# Fitting a minibinder to the helices and exposed strand of HypA

A binder at this site on HypA has to handle two kinds of chemistry at once. The edge of a β-strand offers backbone groups that need hydrogen-bond partners, while the neighboring helices present nonpolar side chains interspersed with histidines and charged residues. Covering the greasy surface risks burying those polar groups without a partner.

The target was the hydrogenase maturation factor HypA from Thermoproteota. Every structure and binding effect described here came from computation, with nothing measured.

Target sequence: MHETSIALSILAAVEDVFRSTPGARRVEKIRIRVGMLSLVDPEALRFALSVVSRDTPAENAEVEIETVRPRFRCPHCGYEWEVGDEDVKRIADDPMLATLVHIHPDVVVKYLRCPRCGSTDVEIVEGKGVVLHSVVIETDEEKG

Starting binder, 82 residues: QELNFKVDYKYEVVKRGDNEISVKERAILTSENGNSVELQGPTMTITPKPVSSSGRRVEIELEMTEEYPSDFTLEEVKEALQ

In silico complex, binder last:
């Protein structure tokens, strides 16, 4: 359900770009970056895209997904750090926390401290959200 | 205490045209007690970047921004659902 709704949103954006591209024949590739704090399953998203894209110009498009690790910054001392799969799994294993982090990733920083100076003032640098990065469209005519 | 709940995610295309698409996410949590809370998620705005092309292929990059309408804590949500 969740990944299907995200896939529909991605498809809406892809179709808009397709319609706006002169001579467009089909969508060849969709490049997506999945922040790990989105708590979106990349393979579930890939499958959902294959289903919702049927009978559209994006049918059979190659879906390229890059997973982005959470990266944080301490504005007090400037230290930056990443967290790994086990830390994200700990969030995902708490259903209410997982829901809140998905909908508003900044919730997670309220429970973090800078590992260098202990400050509770933490910022997310990357690893949130699902980002439609780019679309490759096959055209009738050679460009460029 | 642990509280059983379910989540319904809602996505809505809220703007189309003017070279951008905006998508709003929200979540509705409903506890076993029948109480519910709606969490306003981000409005994600997707804007096409300048096109690059080579041969019979055009690659269109997309700039995406997120705006979050409100803040909340785990404790506040738990209280609202009890």
């Amino acid at each position: 359900m969740h990944e299907t709704s995200i896939a529909l949103s991605i498809l809406a954006a892809v179709e808009d770009v397709f319609r706006s591209t002169p001579g467009a024949r089909r969508v060849e590739k969709i490049r997506i970056r999945v922040g790990m704090l989105s708590l979106v399953d990349p393979e579930a998203l890939r499958f959902a895209l294959s289903v919702v894209s049927r009978d559209t110009p994006a049918e059979n498009a190659e879906v390229e997904i890059e997973t982005v690790r959470p990266r944080f910054r301490c504005p007090h001392c400037g230290y930056e750090w990443e967290v790994g799969d086990e830390d994200v799994k700990r969030i995902a294993d708490d259903p209410m926390l997982a829901t809140l982090v998905h909908i508003h990733p900044d919730v997670v920083v309220k429970y973090l401290r800078c590992p260098r100076c202990g400050s509770t003032d933490v910022e997310i640098v990357e690893g949130k959200g699902v980002v439609l990065h780019s679309v490759v469209i096959e055209t009738d005519e050679e460009k460029g | 205490q642990e509280l059983n709940f379910k989540v319904d995610y809602k996505y809505e295309v809220v703007k189309r045209g003017d070279n951008e698409i905006s998508v709003k996410e929200r979540a509705i949590l409903t506890s076993e007690n029948g109480n519910s809370v709606e969490l306003q998620g981000p409005t994600m705005t997707i804007t096409p970047k300048p096109v690059s092309s080579s041969g019979r292929r055009v690659e269109i990059e997309l700039e995406m921004t997120e705006e979050y309408p409100s803040d909340f804590t785990l404790e506040e949500v738990k209280e609202a659902l009890q």

The binder's fourth strand paired with target residues H133 to I137. Its first three strands lay across the target's N-terminal helix and the helical stretch around T99 to I103, while a loop and its own helix reached toward target M96 and Y111. A script chose the substitutions, and each design was built from, and compared with, the best design so far.

## Design 1: F5→H, L29→E, G55→Q

Binder F5 rested on target P95 and M96, L29 touched target T99, and G55 shared a backbone hydrogen bond with target K143. With all three replaced, the design ranked far lower, and the complex could not be modelled reliably. Putting polar groups in place of two nonpolar contacts may have been costly, although the change at the flexible glycine could also have contributed.

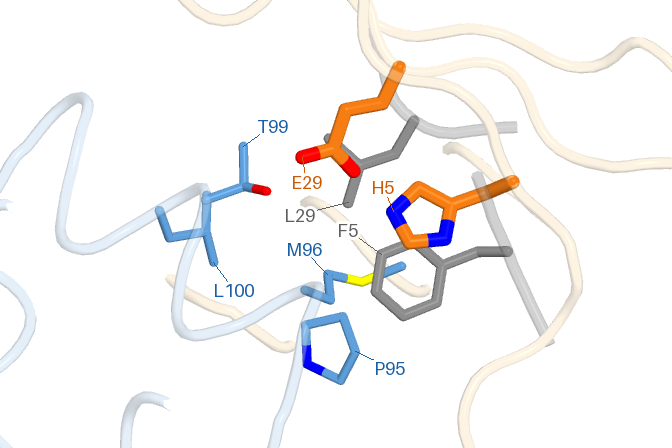
F5→H and L29→E near target P95, M96, T99 and L100, with old side chains gray, new ones orange and target residues blue, as in all close-ups. In every panel, a dashed line is a polar contact in that particular model; only those that persist from model to model count as bonds in the text.

## Design 2: I21→L, E61→I

Binder I21 lay against target A13 and D16, whereas E61 only grazed target H133 and S134. This pair came out ahead in the prediction and was carried forward. L21 settled on target A12 and A13, a small nonpolar patch suited to leucine. I61 remained peripheral, though isoleucine generally favors strands and may have steadied this one. Either substitution could have supplied the gain.

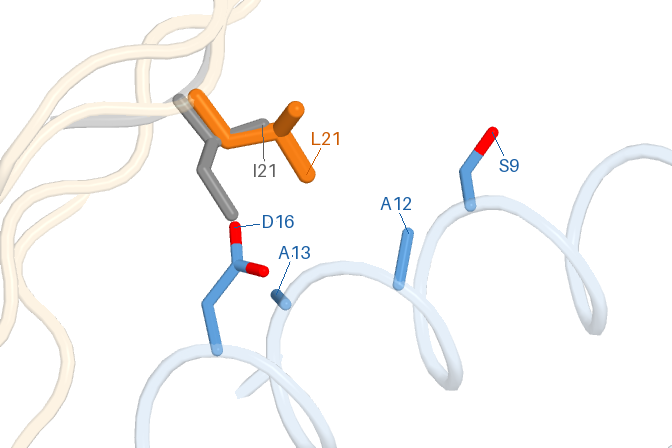
I21→L beside target S9, A12, A13 and D16.

## Design 3: V58→K, L74→V

Binder V58 was hydrogen-bonded through its backbone to target I137, and L74 sat on target M96 and L100. Computed binding stayed about level, so neither substitution was kept. K58 preserved the backbone bond and touched target T21, while V74 contacted target L100 and Y111. Strand pairing uses main-chain atoms, which probably explains the tolerance for lysine.

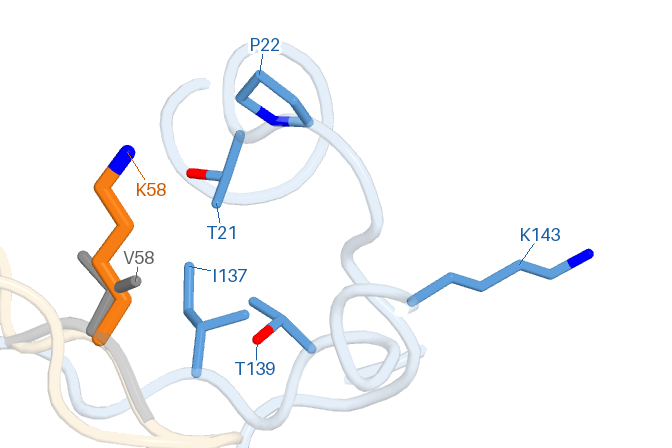
V58→K with target T21, P22, I137, T139 and K143.

## Design 4: Y11→I, I61→L

Binder Y11 made a hydrogen bond to target H2 and leaned on target S5 and I6. I61 had little contact with target H133 and S134. The new design outperformed its parent in silico and became the best design so far.

I11 gave up the hydrogen bond but fitted against target H2, S5 and I6, and L61 now rested on target H133. Further along the first strand, binder V13 reached target S9, and binder K15 replaced binder R16 as the salt-bridge partner of target D16. The smaller side chain at 11 may have let this strand lie closer to the helix, though L61 could share the credit.

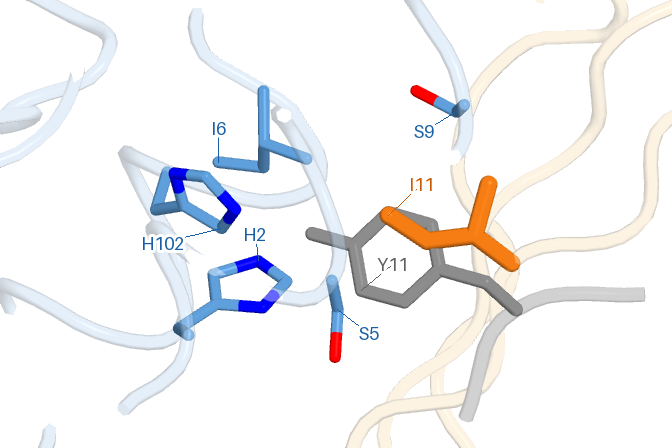
Y11→I among target H2, S5, I6, S9 and H102.

## Design 5: Y9→F, I11→F, M64→T

Binder Y9 touched target H2 and H102, I11 covered target H2, S5 and I6, and M64 lay on target V131. Computed binding went down. F9 added target T99 and F11 kept the same neighbors, but T64 scarcely reached target V131. Binder V13 and K15 also lost their new contacts, suggesting that a ring at 11 had displaced the strand.

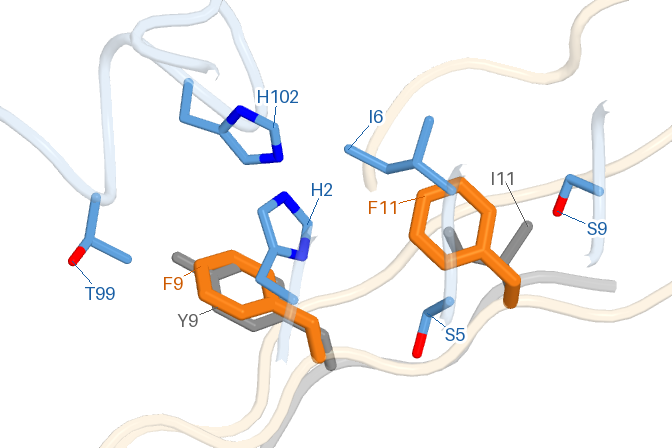
I11→F and Y9→F with target H2, S5, I6, S9, T99 and H102.

## Design 6: E25→A, P42→R

Binder E25 formed hydrogen bonds with target H2 and H102 and lay against target I103, which P42 only brushed. These substitutions were expected to reduce affinity sharply. A25 had no lasting contact, R42 bonded to the backbone of target V130, and binder I11 slipped off target H2 and I6. Losing the carboxylate that linked the histidines was a plausible cause, but removing a proline could also have altered the third strand.

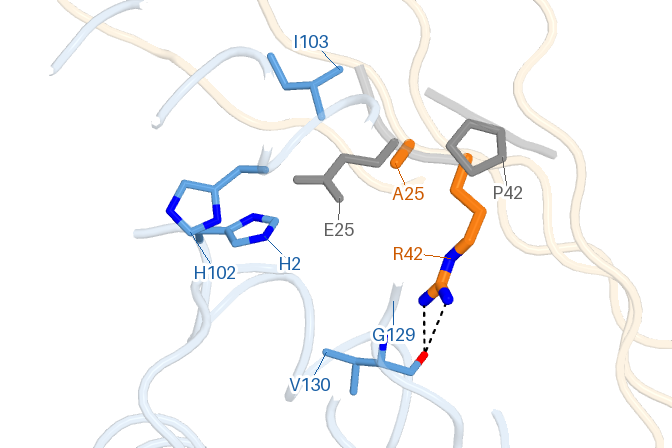
E25→A and P42→R near target H2, H102, I103, G129 and V130.

## Design 7: A27→F, L61→F

The methyl group of binder A27 met target I103, and L61 met target H133. With phenylalanine at both positions, the design fell far behind in the prediction. F27 spread over target H2, H102 and I103, and F61 touched target H133 and S134. However, binder Y9 lost target H102, and binder I11 lost target H2 and I6. The ring at 27 may have crowded out neighbors that already fitted well.

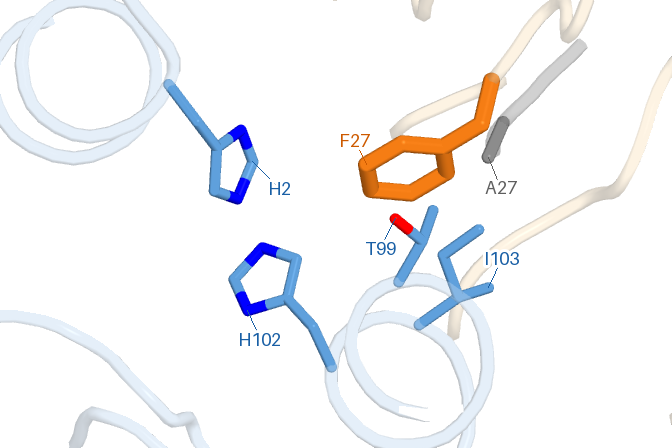
A27→F beside target H2, T99, H102 and I103.

## Design 8: R57→H, E66→I

Binder R57 formed a salt bridge with target E28 and lay on target V136, while E66 was at the fringe near target K128. The ranking hardly moved, and the design was set aside. H57 hydrogen-bonded to target E28 and touched target E138, and I66 just grazed target V131. The salt bridge appeared replaceable.

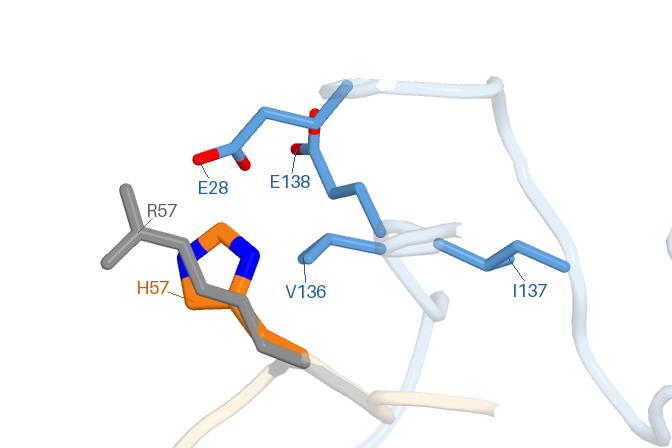
R57→H with target E28, V136, I137 and E138.

## Design 9: Y9→F, I11→F, V58→K

Binder Y9 and I11 flanked target H2, also touching target H102 and the S5/I6 pair respectively, and V58 paired with the backbone of target I137. This combination underperformed in silico. F9 again added target T99, K58 kept its backbone bond, and F11 shifted from target H2 toward S9. Binder V13 and K15 lost their contacts, as in design 5. Since V58→K had been tolerated in design 3, the shared phenylalanine substitutions were the likelier cause.

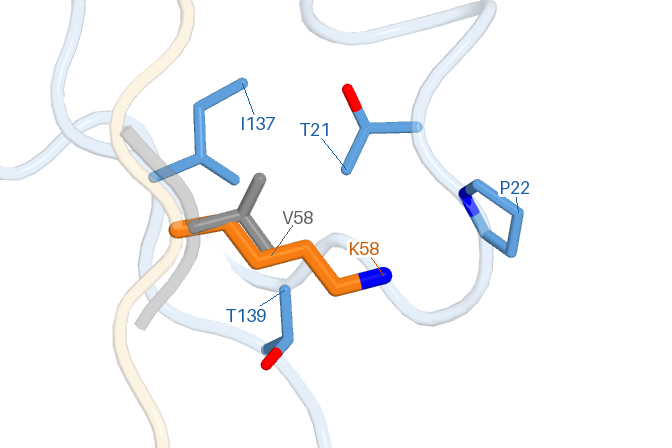
V58→K near target T21, P22, I137 and T139.

## Design 10: K15→M, E25→A

Binder K15 held the salt bridge to target D16, and E25 linked target H2 and H102. Computed binding dropped steeply. M15 made no persistent contact, A25 barely reached target I103, and binder I11 again came away from target H2 and I6. Both designs containing E25→A had now suffered large losses, which pointed to the glutamate as an anchor, although neither changed it alone.

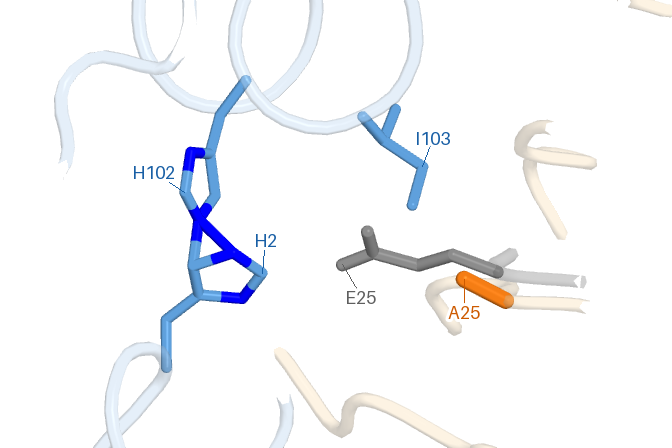
E25→A facing target H2, H102 and I103.

## Design 11: Y9→F, K10→F, S70→E

Binder Y9 contacted target H2 and H102, while K10 and S70 had no regular partners on the target. The design ranked higher, and all three substitutions were carried forward.

F9 nestled among target M1, H2, T99 and H102, where a ring without a hydroxyl may have been easier to bury. F10 stayed off the interface, and E70 only skimmed target H104. New backbone hydrogen bonds ran from binder P69 to target H104 and from binder L74 to target Y111. The gain could not be assigned to one substitution, but it shifted suspicion for designs 5 and 9 toward I11→F.

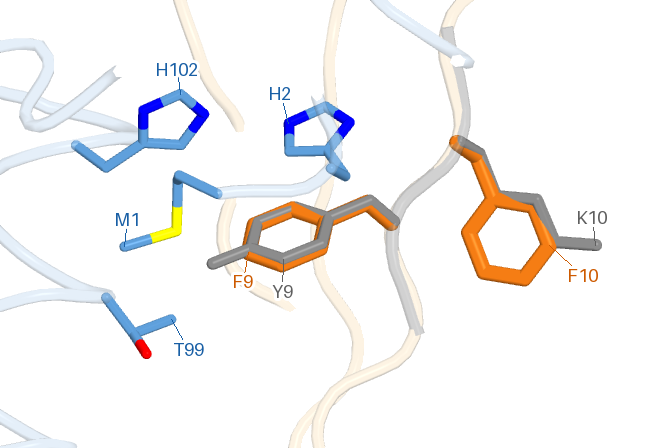
Y9→F and K10→F, shown with target M1, H2, T99 and H102.

## Design 12: F5→A, I11→R

Binder F5 covered target P95 and M96, and I11 fitted against target H2, S5 and I6. The pair came out behind in the prediction. A5 was almost out of reach of target M96. R11 gained a hydrogen bond to target S9 but left H2, and the contacts of binder V13 and K15 disappeared. The new bond apparently could not offset lost nonpolar contact and a disturbed strand.

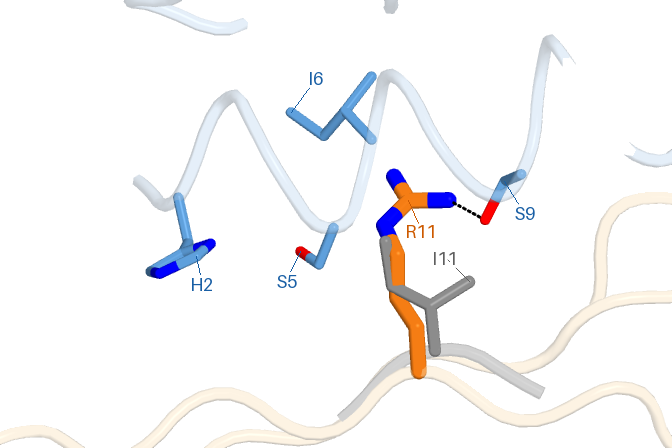
I11→R alongside target H2, S5, I6 and S9.

## Design 13: F5→V, V58→H, F72→V

Binder F5 lay on target P95 and M96, V58 paired with target I137, and F72 sat among target L100, H104 and V107. The changes were expected to reduce affinity. V5 retained only target M96, and V72 hardly touched target L100 and V107. H58 kept the backbone bond and added a hydrogen bond to target T139, so the shrinking of the two rings was the more probable cause.

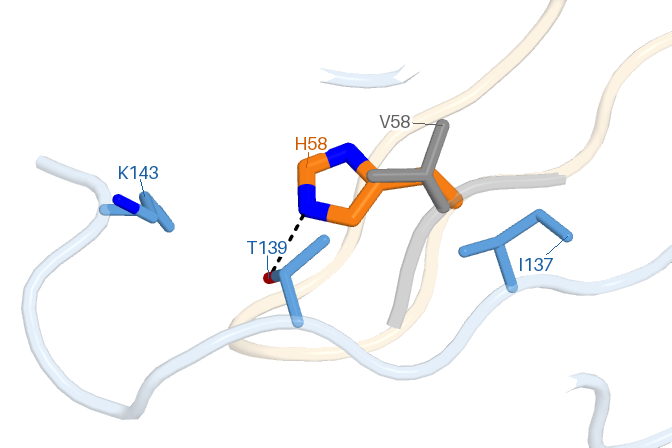
V58→H near target I137, T139 and K143.

## Design 14: Q40→H, R57→Y

Binder Q40 made glancing contact with target I103 and H104, and R57 paired its charge with target E28. The design finished roughly even in silico and was not adopted. H40 stayed marginal, while Y57 lay across target E28, V136 and E138. Binder R56 picked up a salt bridge to target E138, perhaps compensating for the lost one.

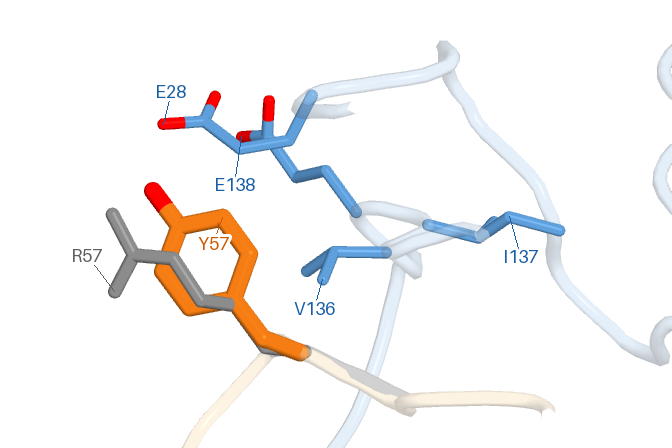
R57→Y over target E28, V136, I137 and E138.

## Design 15: F9→Y, I60→A, L61→E

Binder F9 touched target M1, H2, T99 and H102. I60 contacted target V17 and I137 while bonding to the backbone of target V135, and L61 rested on target H133. This design ranked lower. Y9 lost target M1 and T99, A60 kept only its backbone bond, and E61 drew away from target H133. Each substitution thinned the packing, so the loss may have been shared.

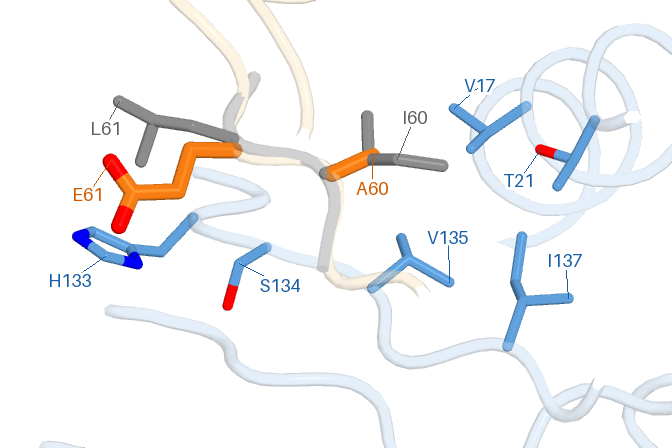
I60→A and L61→E with target V17, T21, H133, S134, V135 and I137.

## Design 16: F9→L, L61→Y, E66→F

Binder F9 spanned target M1, H2, T99 and H102, L61 touched target H133, and E66 grazed target K128. The design underperformed by a wide margin in silico. L9 reached only target H2, which lost its contacts with binder I11 and E25. Y61 touched target H133 and S134, and F66 remained peripheral. Leucine may have been too small to organize the histidine region, although a ring at 61 had also accompanied the large loss in design 7.

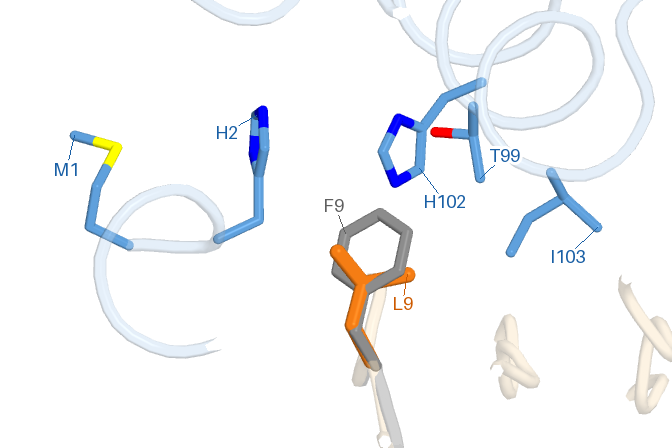
F9→L among target M1, H2, T99, H102 and I103.

## Design 17: F9→Y, P48→S, R57→L

Binder F9 occupied its site by target H2 and H102, P48 lay on target V17, and R57 contacted target E28 and V136. The design ranked far lower and yielded no trustworthy binding geometry, leaving no contacts to explain the result. Position 57 had tolerated other residues and Y9 had been present in well-defined complexes, so losing the proline was a possible cause.

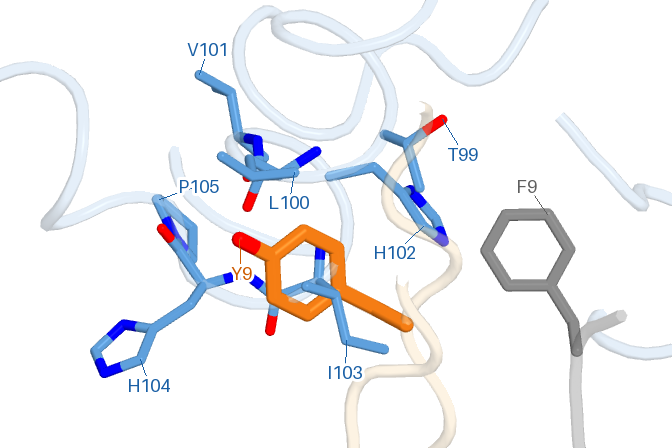
F9→Y laid onto the earlier design's pose, with target residues T99 to P105.

## Design 18: E59→I, P69→D

Binder E59 formed a salt bridge with target R31 and touched target V136, while the backbone of P69 bonded to target H104. Computed binding was essentially unchanged, and the substitutions were not kept. I59 only brushed target V135 and V136, and D69 had no stable partner. A new salt bridge between binder E66 and target K128 may have offset these losses.

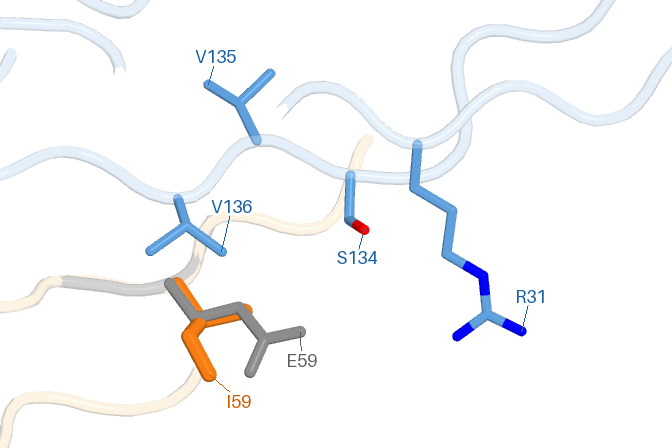
E59→I beside target R31, S134, V135 and V136.

## Design 19: F9→Y, I11→Y

Binder F9 contacted target M1, H2, T99 and H102, and I11 contacted target H2, S5 and I6. Restoring both original tyrosines sent computed binding far down. Y9 gave up target M1 and T99, Y11 left target H2, and binder V13 and K15 lost their hold on the helix. Because only these two positions changed, the result directly supported the F9/I11 pair, without separating their contributions.

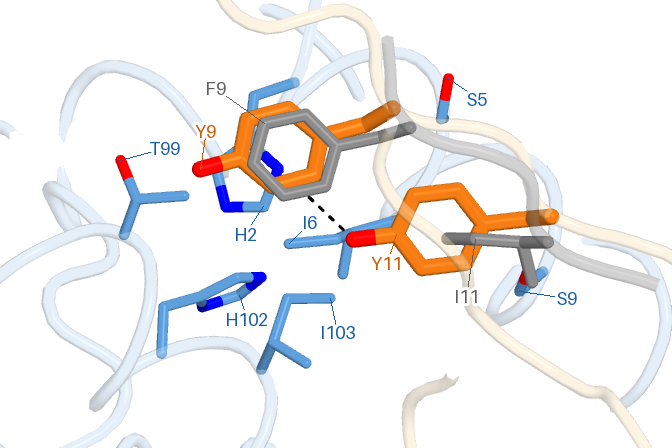
I11→Y and F9→Y with target H2, S5, I6, S9, T99, H102 and I103.

## The best design overall

Design 11 remained the best. It ranked far higher than the start and had a confidently predicted interface. It carried Y9→F, K10→F, Y11→I, I21→L, E61→L (by way of isoleucine) and S70→E.

Final sequence: QELNFKVDFFIEVVKRGDNELSVKERAILTSENGNSVELQGPTMTITPKPVSSSGRRVEILLEMTEEYPEDFTLEEVKEALQ

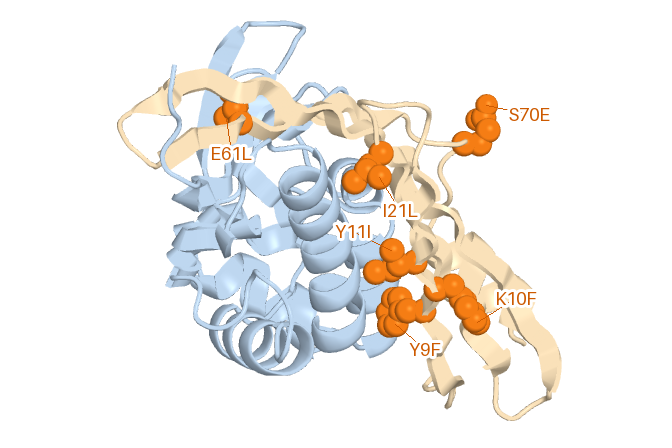
The final complex, with the target pale blue, the binder pale orange and the side chains that differ from the start as orange spheres.

## What this target wants from a binder

The predictions favored a close fit around target H2 and H102, with phenylalanine at binder position 9, isoleucine at 11 and glutamate at 25 to hydrogen-bond with both histidines. Position 27 was best left small. Every design that swapped I11 for an aromatic residue or arginine ranked lower and lost the contacts of binder V13 and K15 with the N-terminal helix.

Elsewhere, the favored binder kept phenylalanine at 5 over target P95 and M96, phenylalanine at 72 by target L100 and V107, and leucines at 21 and 29. Along the target's exposed strand, it maintained backbone pairing through binder positions 58, 60 and 62, with isoleucine at 60 and leucine at 61. Side chains at binder 57, 58 and 59 appeared more forgiving, and the salt bridges to target E28 and R31 could be lost with little change in computed binding.

Because substitutions always came in groups, these preferences remain inferences. The predictions argued against removing binder E25 or P48, shrinking the large nonpolar contacts at 5, 9, 60 and 72, and placing rings at 11, 27 or 61.